# F72 and its basic neighbours: designing a minibinder against ribosomal protein L6

F72 is the residue to look at first: an aromatic ring on a target helix, with the positively charged R73 and K76 close by in sequence. The same helical region supplies V62, L63, R65, S66, L68, G69 and T70, and a strand carrying I7 and P8 lies beside it. The site is therefore greasy in places and strongly basic in others.

The target is 50S ribosomal protein L6 from Candidatus Comchoanobacteraceae, a protein of the large ribosomal subunit. The binder is a 65-residue minibinder built from three helices. Every rise, fall or standstill reported here is a computed estimate, as are the structures; none of it was measured.

Target sequence: MSRLANIPISIPAGVTVKVNGSEIEISNGSAREIWLAHKAVKVELDGDNIKFSMDESDKKDVLSRSMLGTDFRHVKNFIDGMAKPFESVLEIHGLGYRAKLAGNKITLALGKSHDDHVEIPEHLEVTVPNEREIVCRSYSKKKLGDFVASVCALRKPDPYKAKGVRLRGRHYRTKKD

Starting binder sequence: DEEEDELLYETFENLAFMFEELDIDNEELNKYAEEFLEKYAKGDKSMKETLEKFWDAFEKALAAQ

Computed backbone of the complex, before any changes:
């Protein structure tokens, strides 16, 4: 059987997708990304869907199929982020620990001899609704994740009292004994 | 080798991502996923065959929608 499996992504309102060969442009009113799909991955627009497939001859090895999965994941993440920005909330835990937004910088007091200063990248929107929360938004799941990881690394939660910078929703193992 | 095992694991993660995003819930697929993870943890080289079956079952399920 040499039937192509067409794996779809739905394109929501407010997101524009253009396909030229292997080049996939994803945009909205404020952001634009270009993704270059692997040459073995066939990409087509069909109405409000972008579809991914491979010729049967290219599907002979599961590792070859991995290229389709990689392209699907990246494009899906860009489409989702351009429809509605990804959001992460960082929580500041500990007496005397605090975060403050000043211009394009976040200043963090994390129990060190000095404050930490973090510049806010252009793709990122940051608000600090109170001294204990940093709300970060980006169209790019990857860029948001990289930024979040860098801020969390400034003071990782200790395993006993969980003081530090914590990503909301992540489970942190605490040792009670 | 370890590099191949890591590539197989990445391939599994991509398939799991697509499985979840397309809202395909299938008991056979869950069984293959569990089997793959068990074999990966043991370094069992037959994990590659398990992943191929997983992908084939996914494509069959998608075509049936």
């Amino acid at each position: 059987m040499s039937r192509l499996a067409n794996i779809p992504i739905s394109i929501p309102a407010g997101v524009t997708v253009k396909v030229n060969g292997s080049e996939i442009e994803i945009s909205n009113g404020s952001a634009r990304e270009i993704w270059l799909a692997h040459k073995a991955v066939k990409v087509e627009l069909d109405g409000d869907n972008i579809k991914f497939s491979m010729d049967e001859s290219d599907k002979k090895d599961v590792l070859s199929r991995s290229m389709l999965g990689t392209d699907f994941r990246h494009v899906k993440n860009f489409i989702d982020g351009m429809a509605k920005p990804f959001e992460s909330v960082l929580e500041i835990h500990g007496l005397g620990y605090r975060a403050k937004l000043a211009g394009n910088k976040i200043t963090l007091a994390l129990g060190k001899s000095h404050d930490d200063h973090v510049e806010i990248p252009e793709h990122l929107e940051v608000t600090v609704p109170n001294e204990r929360e940093i709300v970060c938004r980006s169209y790019s799941k990857k860029k948001l994740g990289d930024f979040v990881a860098s801020v969390c690394a400034l003071r990782k939660p200790d395993p006993y009292k969980a003081k530090g910078v914590r990503l909301r929703g992540r489970h942190y193992r605490t040792k009670k004994d | 080798d370890e590099e191949e095992d890591e590539l197989l694991y990445e391939t599994f993660e991509n398939l799991a991502f697509m499985f979840e995003e397309l809202d395909i819930d299938n008991e056979e697929l869950n069984k293959y996923a569990e089997e793959f993870l068990e074999k990966y943890a043991k370094g069992d080289k037959s994990m590659k065959e398990t992943l191929e079956k997983f992908w084939d079952a996914f494509e069959k399920a998608l075509a049936a929608q």

The starting design had no confidently predicted pose, so its contacts could not be read. Each mutant below was compared with the best design up to that point, the current lead.

## L8Y/F17I/E52L

It was through L8Y/F17I/E52L that the binder was modified, and its predicted affinity for the target fell. L8 and F17 sit on helix 1 and E52 on helix 3. Neither the old nor the new side chains could be placed reliably against the target, so contacts don't explain the drop. In general terms, F17I gave up an aromatic ring and E52L a negative charge. The starting design stayed the current lead.

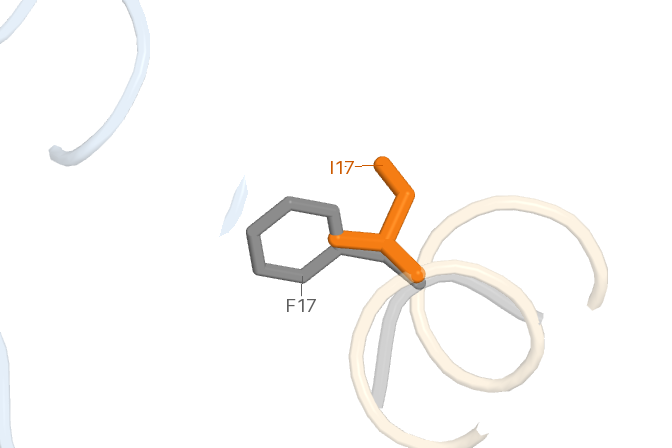
Close-up of F17I, old side chain gray and new one orange, with the old binder laid onto the new pose; no target residue (blue) is close enough to be drawn. These views use one predicted model apiece and draw its polar contacts as dashes; the description keeps to bonds found in a majority of the models.

## F17Y/E52V

Per the run, F17Y/E52V appeared to compromise predicted binding. This mutant kept an aromatic ring at position 17 but added a hydroxyl, and again replaced the acid at 52 with an aliphatic side chain. With no dependable pose before or after, the contacts can't say which edit mattered. The starting design remained the current lead.

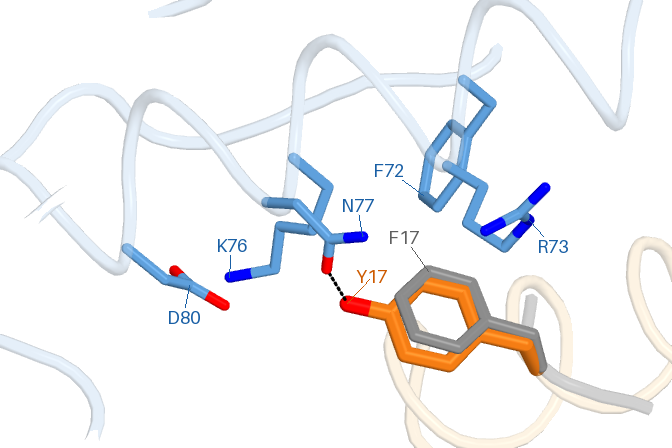
Close-up of F17Y, with the target's F72, R73, K76, N77 and D80 drawn.

## E4Y/M47A/L62F

With E4Y/M47A/L62F in place, the target was engaged better than by the running best, by prediction. The binder's F62, near the end of helix 3, now packed against the target's A5, N6, I7 and P8. Y4 on helix 1 and A47 on helix 3 made no lasting contact. A broad aromatic ring probably suits the greasy I7 and P8, though the three edits were never separated. All three were carried forward in the new lead.

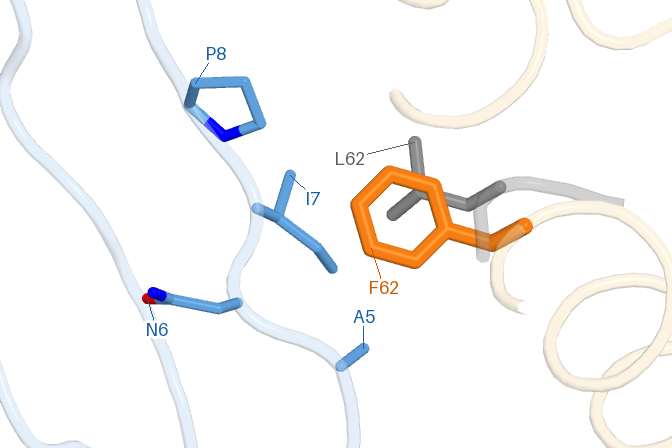
Close-up of L62F, with the target's A5, N6, I7 and P8 drawn.

## N14D/W55M

N14D/W55M was a large loss for predicted binding. In the current lead, N14 on helix 1 lay against the target's G69 and hydrogen-bonded to T70 and R73, while W55 on helix 3 covered L4, R65 and L68. The mutant had no trustworthy pose. An acid near R73 looks reasonable on charge alone, so the contacts don't explain the result, and neither edit can be singled out. The lead was unchanged.

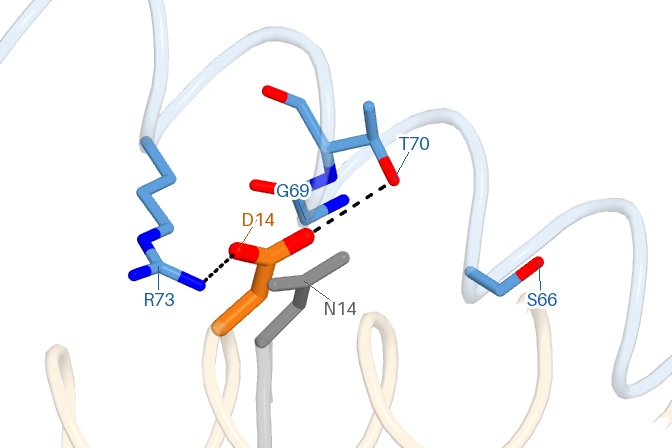
Close-up of N14D, with the target's S66, G69, T70 and R73 drawn.

## T11G/N14D

Predicted affinity for the target after T11G/N14D: sharply reduced. T11, one helical turn before N14, had been touching the target's S66, and N14 held its place by G69, T70 and R73. Glycine has no side chain to offer S66, which may have cost something, but N14D was present here as well. The mutant's pose was again unreliable, and the lead stood.

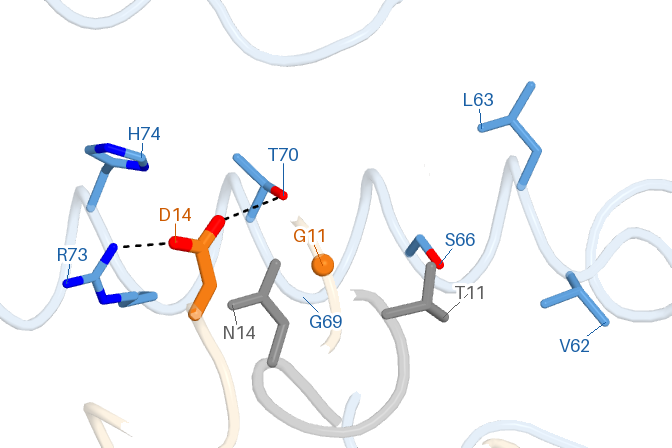
Close-up of N14D and T11G, with the target's V62, L63, S66, G69, T70, R73 and H74 drawn.

## F17Y/M18Q/L51V

It was through F17Y/M18Q/L51V that the binder was modified, and its predicted affinity for the target fell steeply. In the lead, F17 lay against the target's F72, R73 and K76, M18 against I7 and F72, and L51 on helix 3 against V62. M18Q probably hurt by setting a polar amide against greasy neighbours, although three edits changed at once. No confident pose came back, and none of the edits was kept.

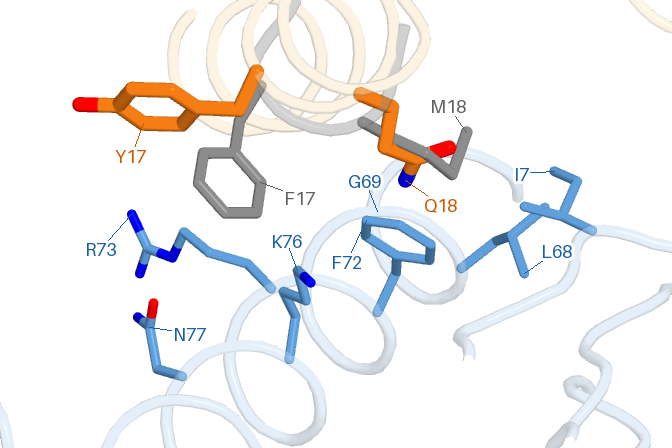
Close-up of F17Y and M18Q, the variant laid onto the earlier design's pose, with the target's I7, L68, G69, F72, R73, K76 and N77 drawn.

## L22W/F58W

Per the run, L22W/F58W appeared to compromise predicted binding badly. L22, at the end of helix 1, had rested on the target's I7 and P8, and F58 on helix 3 had met I7 from the other side of the binder's helix pair. Both edits enlarged side chains that shared one small patch, so crowding is a fair inference. The mutant's pose was not dependable enough to check it. The lead was unchanged.

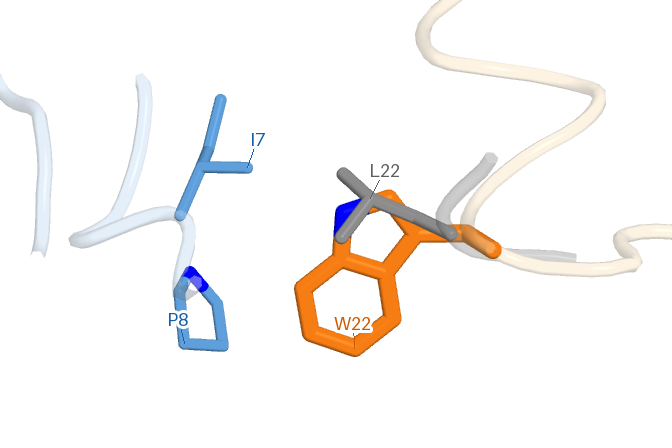
Close-up of L22W, with the target's I7 and P8 drawn.

## L7E/N14D/W55M

With L7E/N14D/W55M in place, the target was engaged far worse than by the running best, by prediction. This was the earlier N14D/W55M pair plus an edit near the start of helix 1, where L7 had packed against the target's L63. Glutamate would put a charge beside that aliphatic side chain, a likely mismatch. Since the pair had already failed without L7E, this mutant says little about L7E alone. Nothing was carried forward.

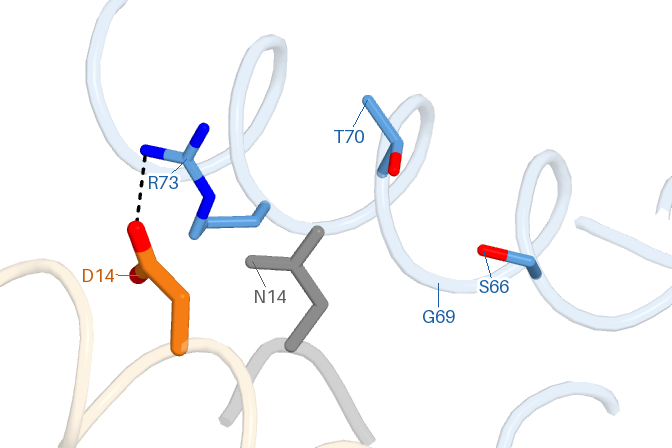
Close-up of N14D, with the target's S66, G69, T70 and R73 drawn.

## E21L/E52I

E21L/E52I was a large loss for predicted binding. E21 on helix 1 had lain against the target's F72 and formed a salt bridge with K76; E52 on helix 3 had touched V62. Leucine can't pair with a lysine's charge, which probably accounts for part of the drop. E52I is harder to read, because an aliphatic side chain next to V62 looks sensible on paper. The lead stayed put.

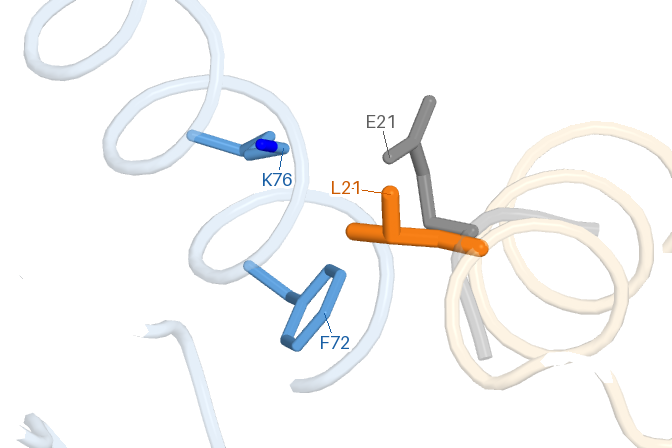
Close-up of E21L, with the target's F72 and K76 drawn.

## Y4L/L51Q/F62W

Predicted affinity for the target after Y4L/L51Q/F62W: sharply reduced. Y4 had no steady contact to lose at this stage. L51 had packed on the target's V62, and F62 on A5, N6, I7 and P8. L51Q put a polar side chain where an aliphatic one had met valine, a plausible cost. F62W kept an aromatic ring but a bulkier one, and its share can't be separated. The lead kept Y4, L51 and F62.

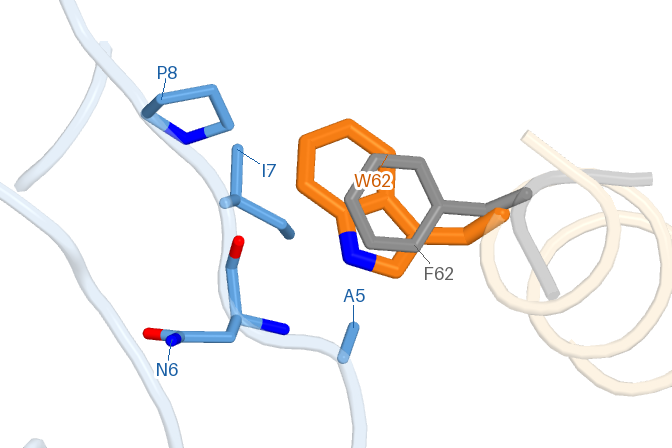
Close-up of F62W, the variant laid onto the earlier design's pose, with the target's A5, N6, I7 and P8 drawn.

## T11G/W55M

It was through T11G/W55M that the binder was modified, and its predicted affinity for the target rose by a large margin. G11 kept only a faint touch on the target's S66. M55 gave up L4 and L68, held on to R65 and picked up V62. Elsewhere, Y4 and L8 now packed on L63 and L15 on S66, while E21 lost its packing on K76 and L22 its contact with P8.

Smaller side chains may have let the helices settle differently, but that is an inference, and the two edits were not tested apart. Both had previously failed in company with N14D, which casts suspicion on that edit. T11G and W55M joined the lead.

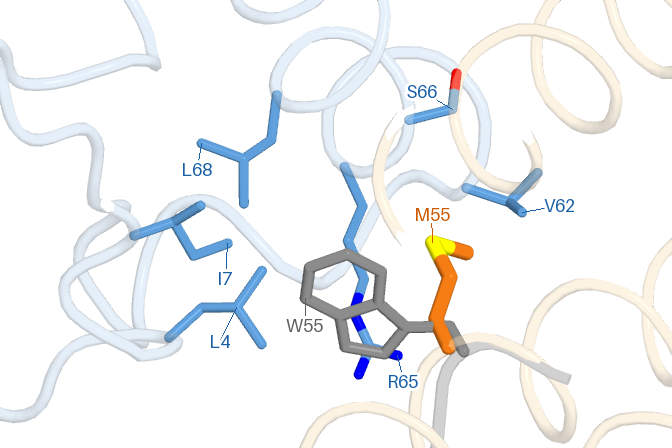
Close-up of W55M, with the target's L4, I7, V62, R65, S66 and L68 drawn.

## L8Q/F62M

Per the run, L8Q/F62M appeared to compromise predicted binding severely. L8 on helix 1 had only just gained its contact with the target's L63, and F62 still covered A5, N6, I7 and P8. L8Q swapped a greasy side chain for a polar one beside leucine, a probable mismatch. F62M gave up the aromatic ring in the same step, so the blame stays shared. The lead was unchanged.

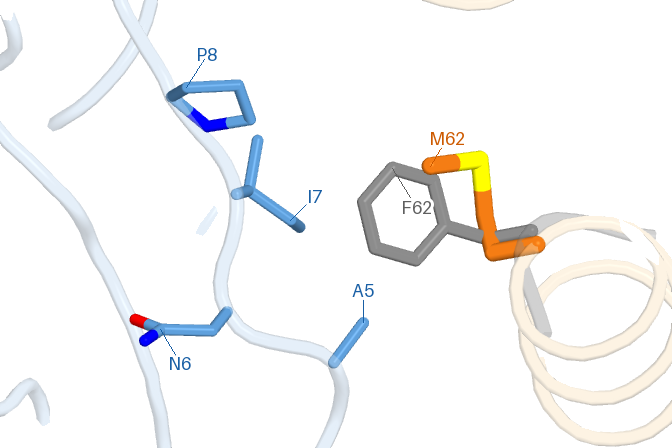
Close-up of F62M, the variant laid onto the earlier design's pose, with the target's A5, N6, I7 and P8 drawn.

## K31A/E34K

With K31A/E34K in place, the target was engaged better than by the running best, by prediction. Both positions are on helix 2, which made no steady contact with the target before or after. The contacts therefore don't explain the gain. An effect on the binder's own fold or overall charge is possible, but nothing here shows it. Both edits were carried forward.

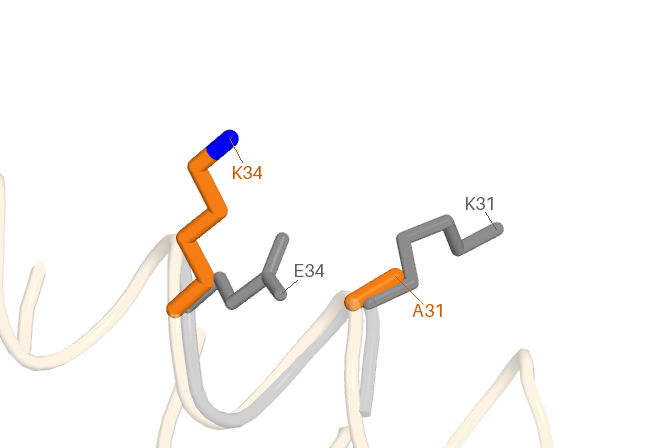
Close-up of K31A and E34K; no target residue is close enough to be drawn.

## L8Y/E13L

L8Y/E13L was a large loss for predicted binding. L8 had packed on the target's L63, and E13, also on helix 1, had only grazed R73. Tyrosine, like the glutamine tried earlier, brings polarity to a spot where plain leucine met leucine, which may be why neither did well. E13L also removed an acid near an arginine, so the two effects remain tangled. The lead stood.

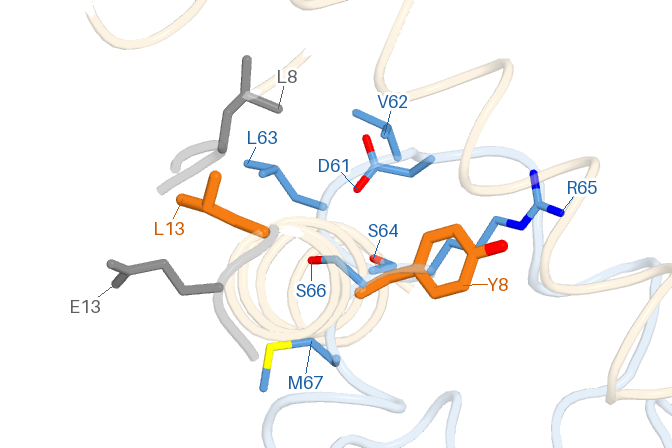
Close-up of L8Y and E13L, the variant laid onto the earlier design's pose, with the target's D61, V62, L63, S64, R65, S66 and M67 drawn.

## N14D/I24L

Predicted affinity for the target after N14D/I24L: sharply reduced. N14 now packed on the target's G69, T70 and R73 and hydrogen-bonded to the last two. I24, in the loop after helix 1, touched nothing steadily, and I24L is a mild change between similar aliphatic side chains. That makes N14D the likelier culprit, though not a proven one. The lead kept N14 and I24.

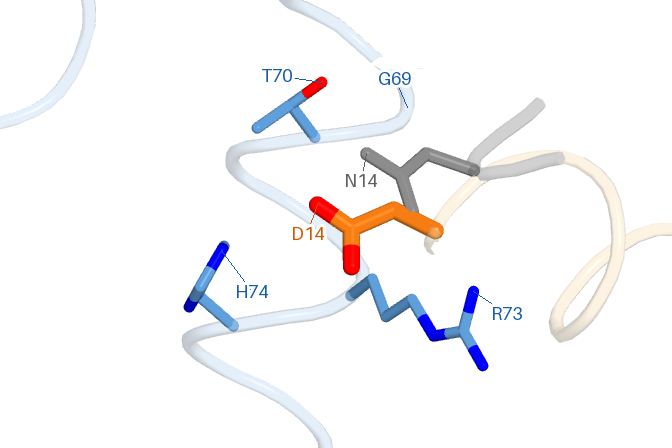
Close-up of N14D, the variant laid onto the earlier design's pose, with the target's G69, T70, R73 and H74 drawn.

## L7E/A16L

It was through L7E/A16L that the binder was modified, and its predicted affinity for the target fell steeply. L7 had again been packed on the target's L63, while A16, on the same helix, had no steady contact. A charged side chain facing L63 is the simplest reading, but A16L added bulk that could have disturbed the binder itself. The mutant had no confident pose, and neither edit was kept.

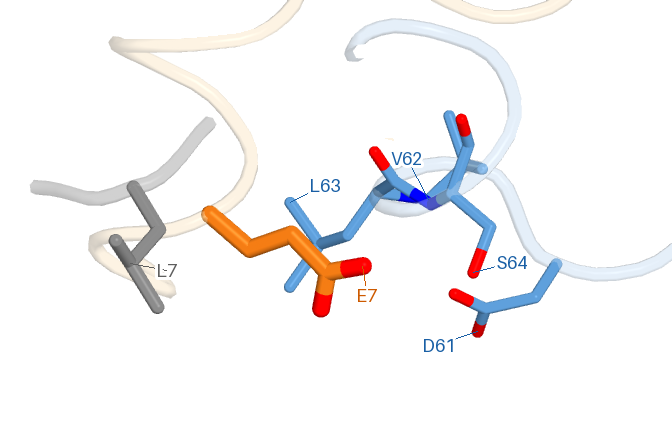
Close-up of L7E, the variant laid onto the earlier design's pose, with the target's D61, V62, L63 and S64 drawn.

## E21M/E52K

Per the run, E21M/E52K appeared to compromise predicted binding badly. The binder moved in its predicted pose: M21 and K52 both lost steady contact with the target, and N14 no longer packed on R73. E21 had lain on F72 and bridged to K76, and E52 had touched V62. Methionine can't replace the charge pairing with K76, a probable part of the loss. The lead was not displaced.

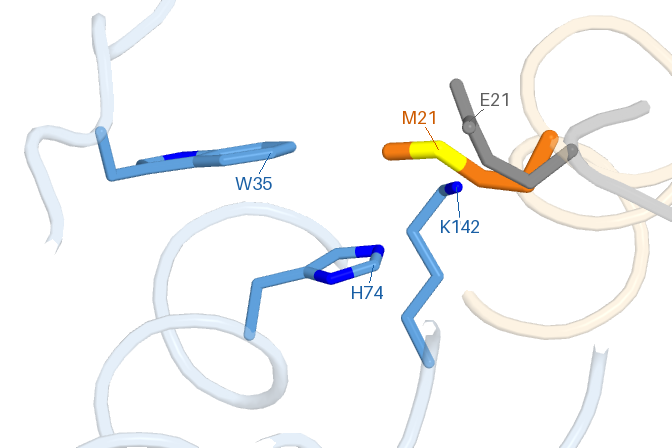
Close-up of E21M, the old binder laid onto the new pose, with the target's W35, H74 and K142 drawn.

## The final design

The best design was the K31A/E34K mutant, which also carried E4Y, M47A, L62F, T11G and W55M. It was predicted to be far better than the starting design, with a confident interface.

Final binder sequence: DEEYDELLYEGFENLAFMFEELDIDNEELNAYAKEFLEKYAKGDKSAKETLEKFMDAFEKAFAAQ

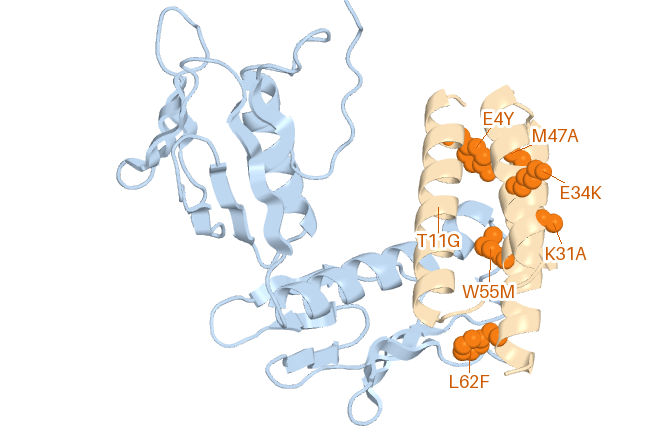
The whole final complex, target pale blue and binder pale orange, with the side chains that differ from the start as orange spheres.

## What this target wants from a binder

The predictions favor a two-helix face, with helices 1 and 3 doing the contacting. At the start of helix 1, L7 and L8 should stay aliphatic against the target's L63: glutamate at 7 and tyrosine or glutamine at 8 appeared only in losing mutants. Y4 joined that patch in the final pose.

Position 14 favors asparagine, which reaches G69, T70 and R73. N14D lost in all four of its mutants, and two of its partners, T11G and W55M, later gained together without it. That is strong but indirect evidence.

Around F72 and I7, the predictions favor F17, M18 and L22, with no support for polar or bulkier replacements. E21 should keep its acid for K76, since both leucine and methionine came with large losses. D56 and E59 also form salt bridges, D56 with R65 and E59 with K59 and R65, but neither was varied, and E59 sits close to the like-charged E56 of the target.

On helix 3, an aromatic F62 suits the A5, N6 and I7 patch; tryptophan and methionine there fell in combination with other edits. L51 is best left as leucine against V62. Glutamate at 52 is best kept too, though the contacts don't say why leucine, valine, isoleucine and lysine all lost.

The things to avoid are charge beside L63, loss of the acid facing K76, and extra bulk near I7. Most of these lessons come from combined edits, so single-edit tests would be the natural next check.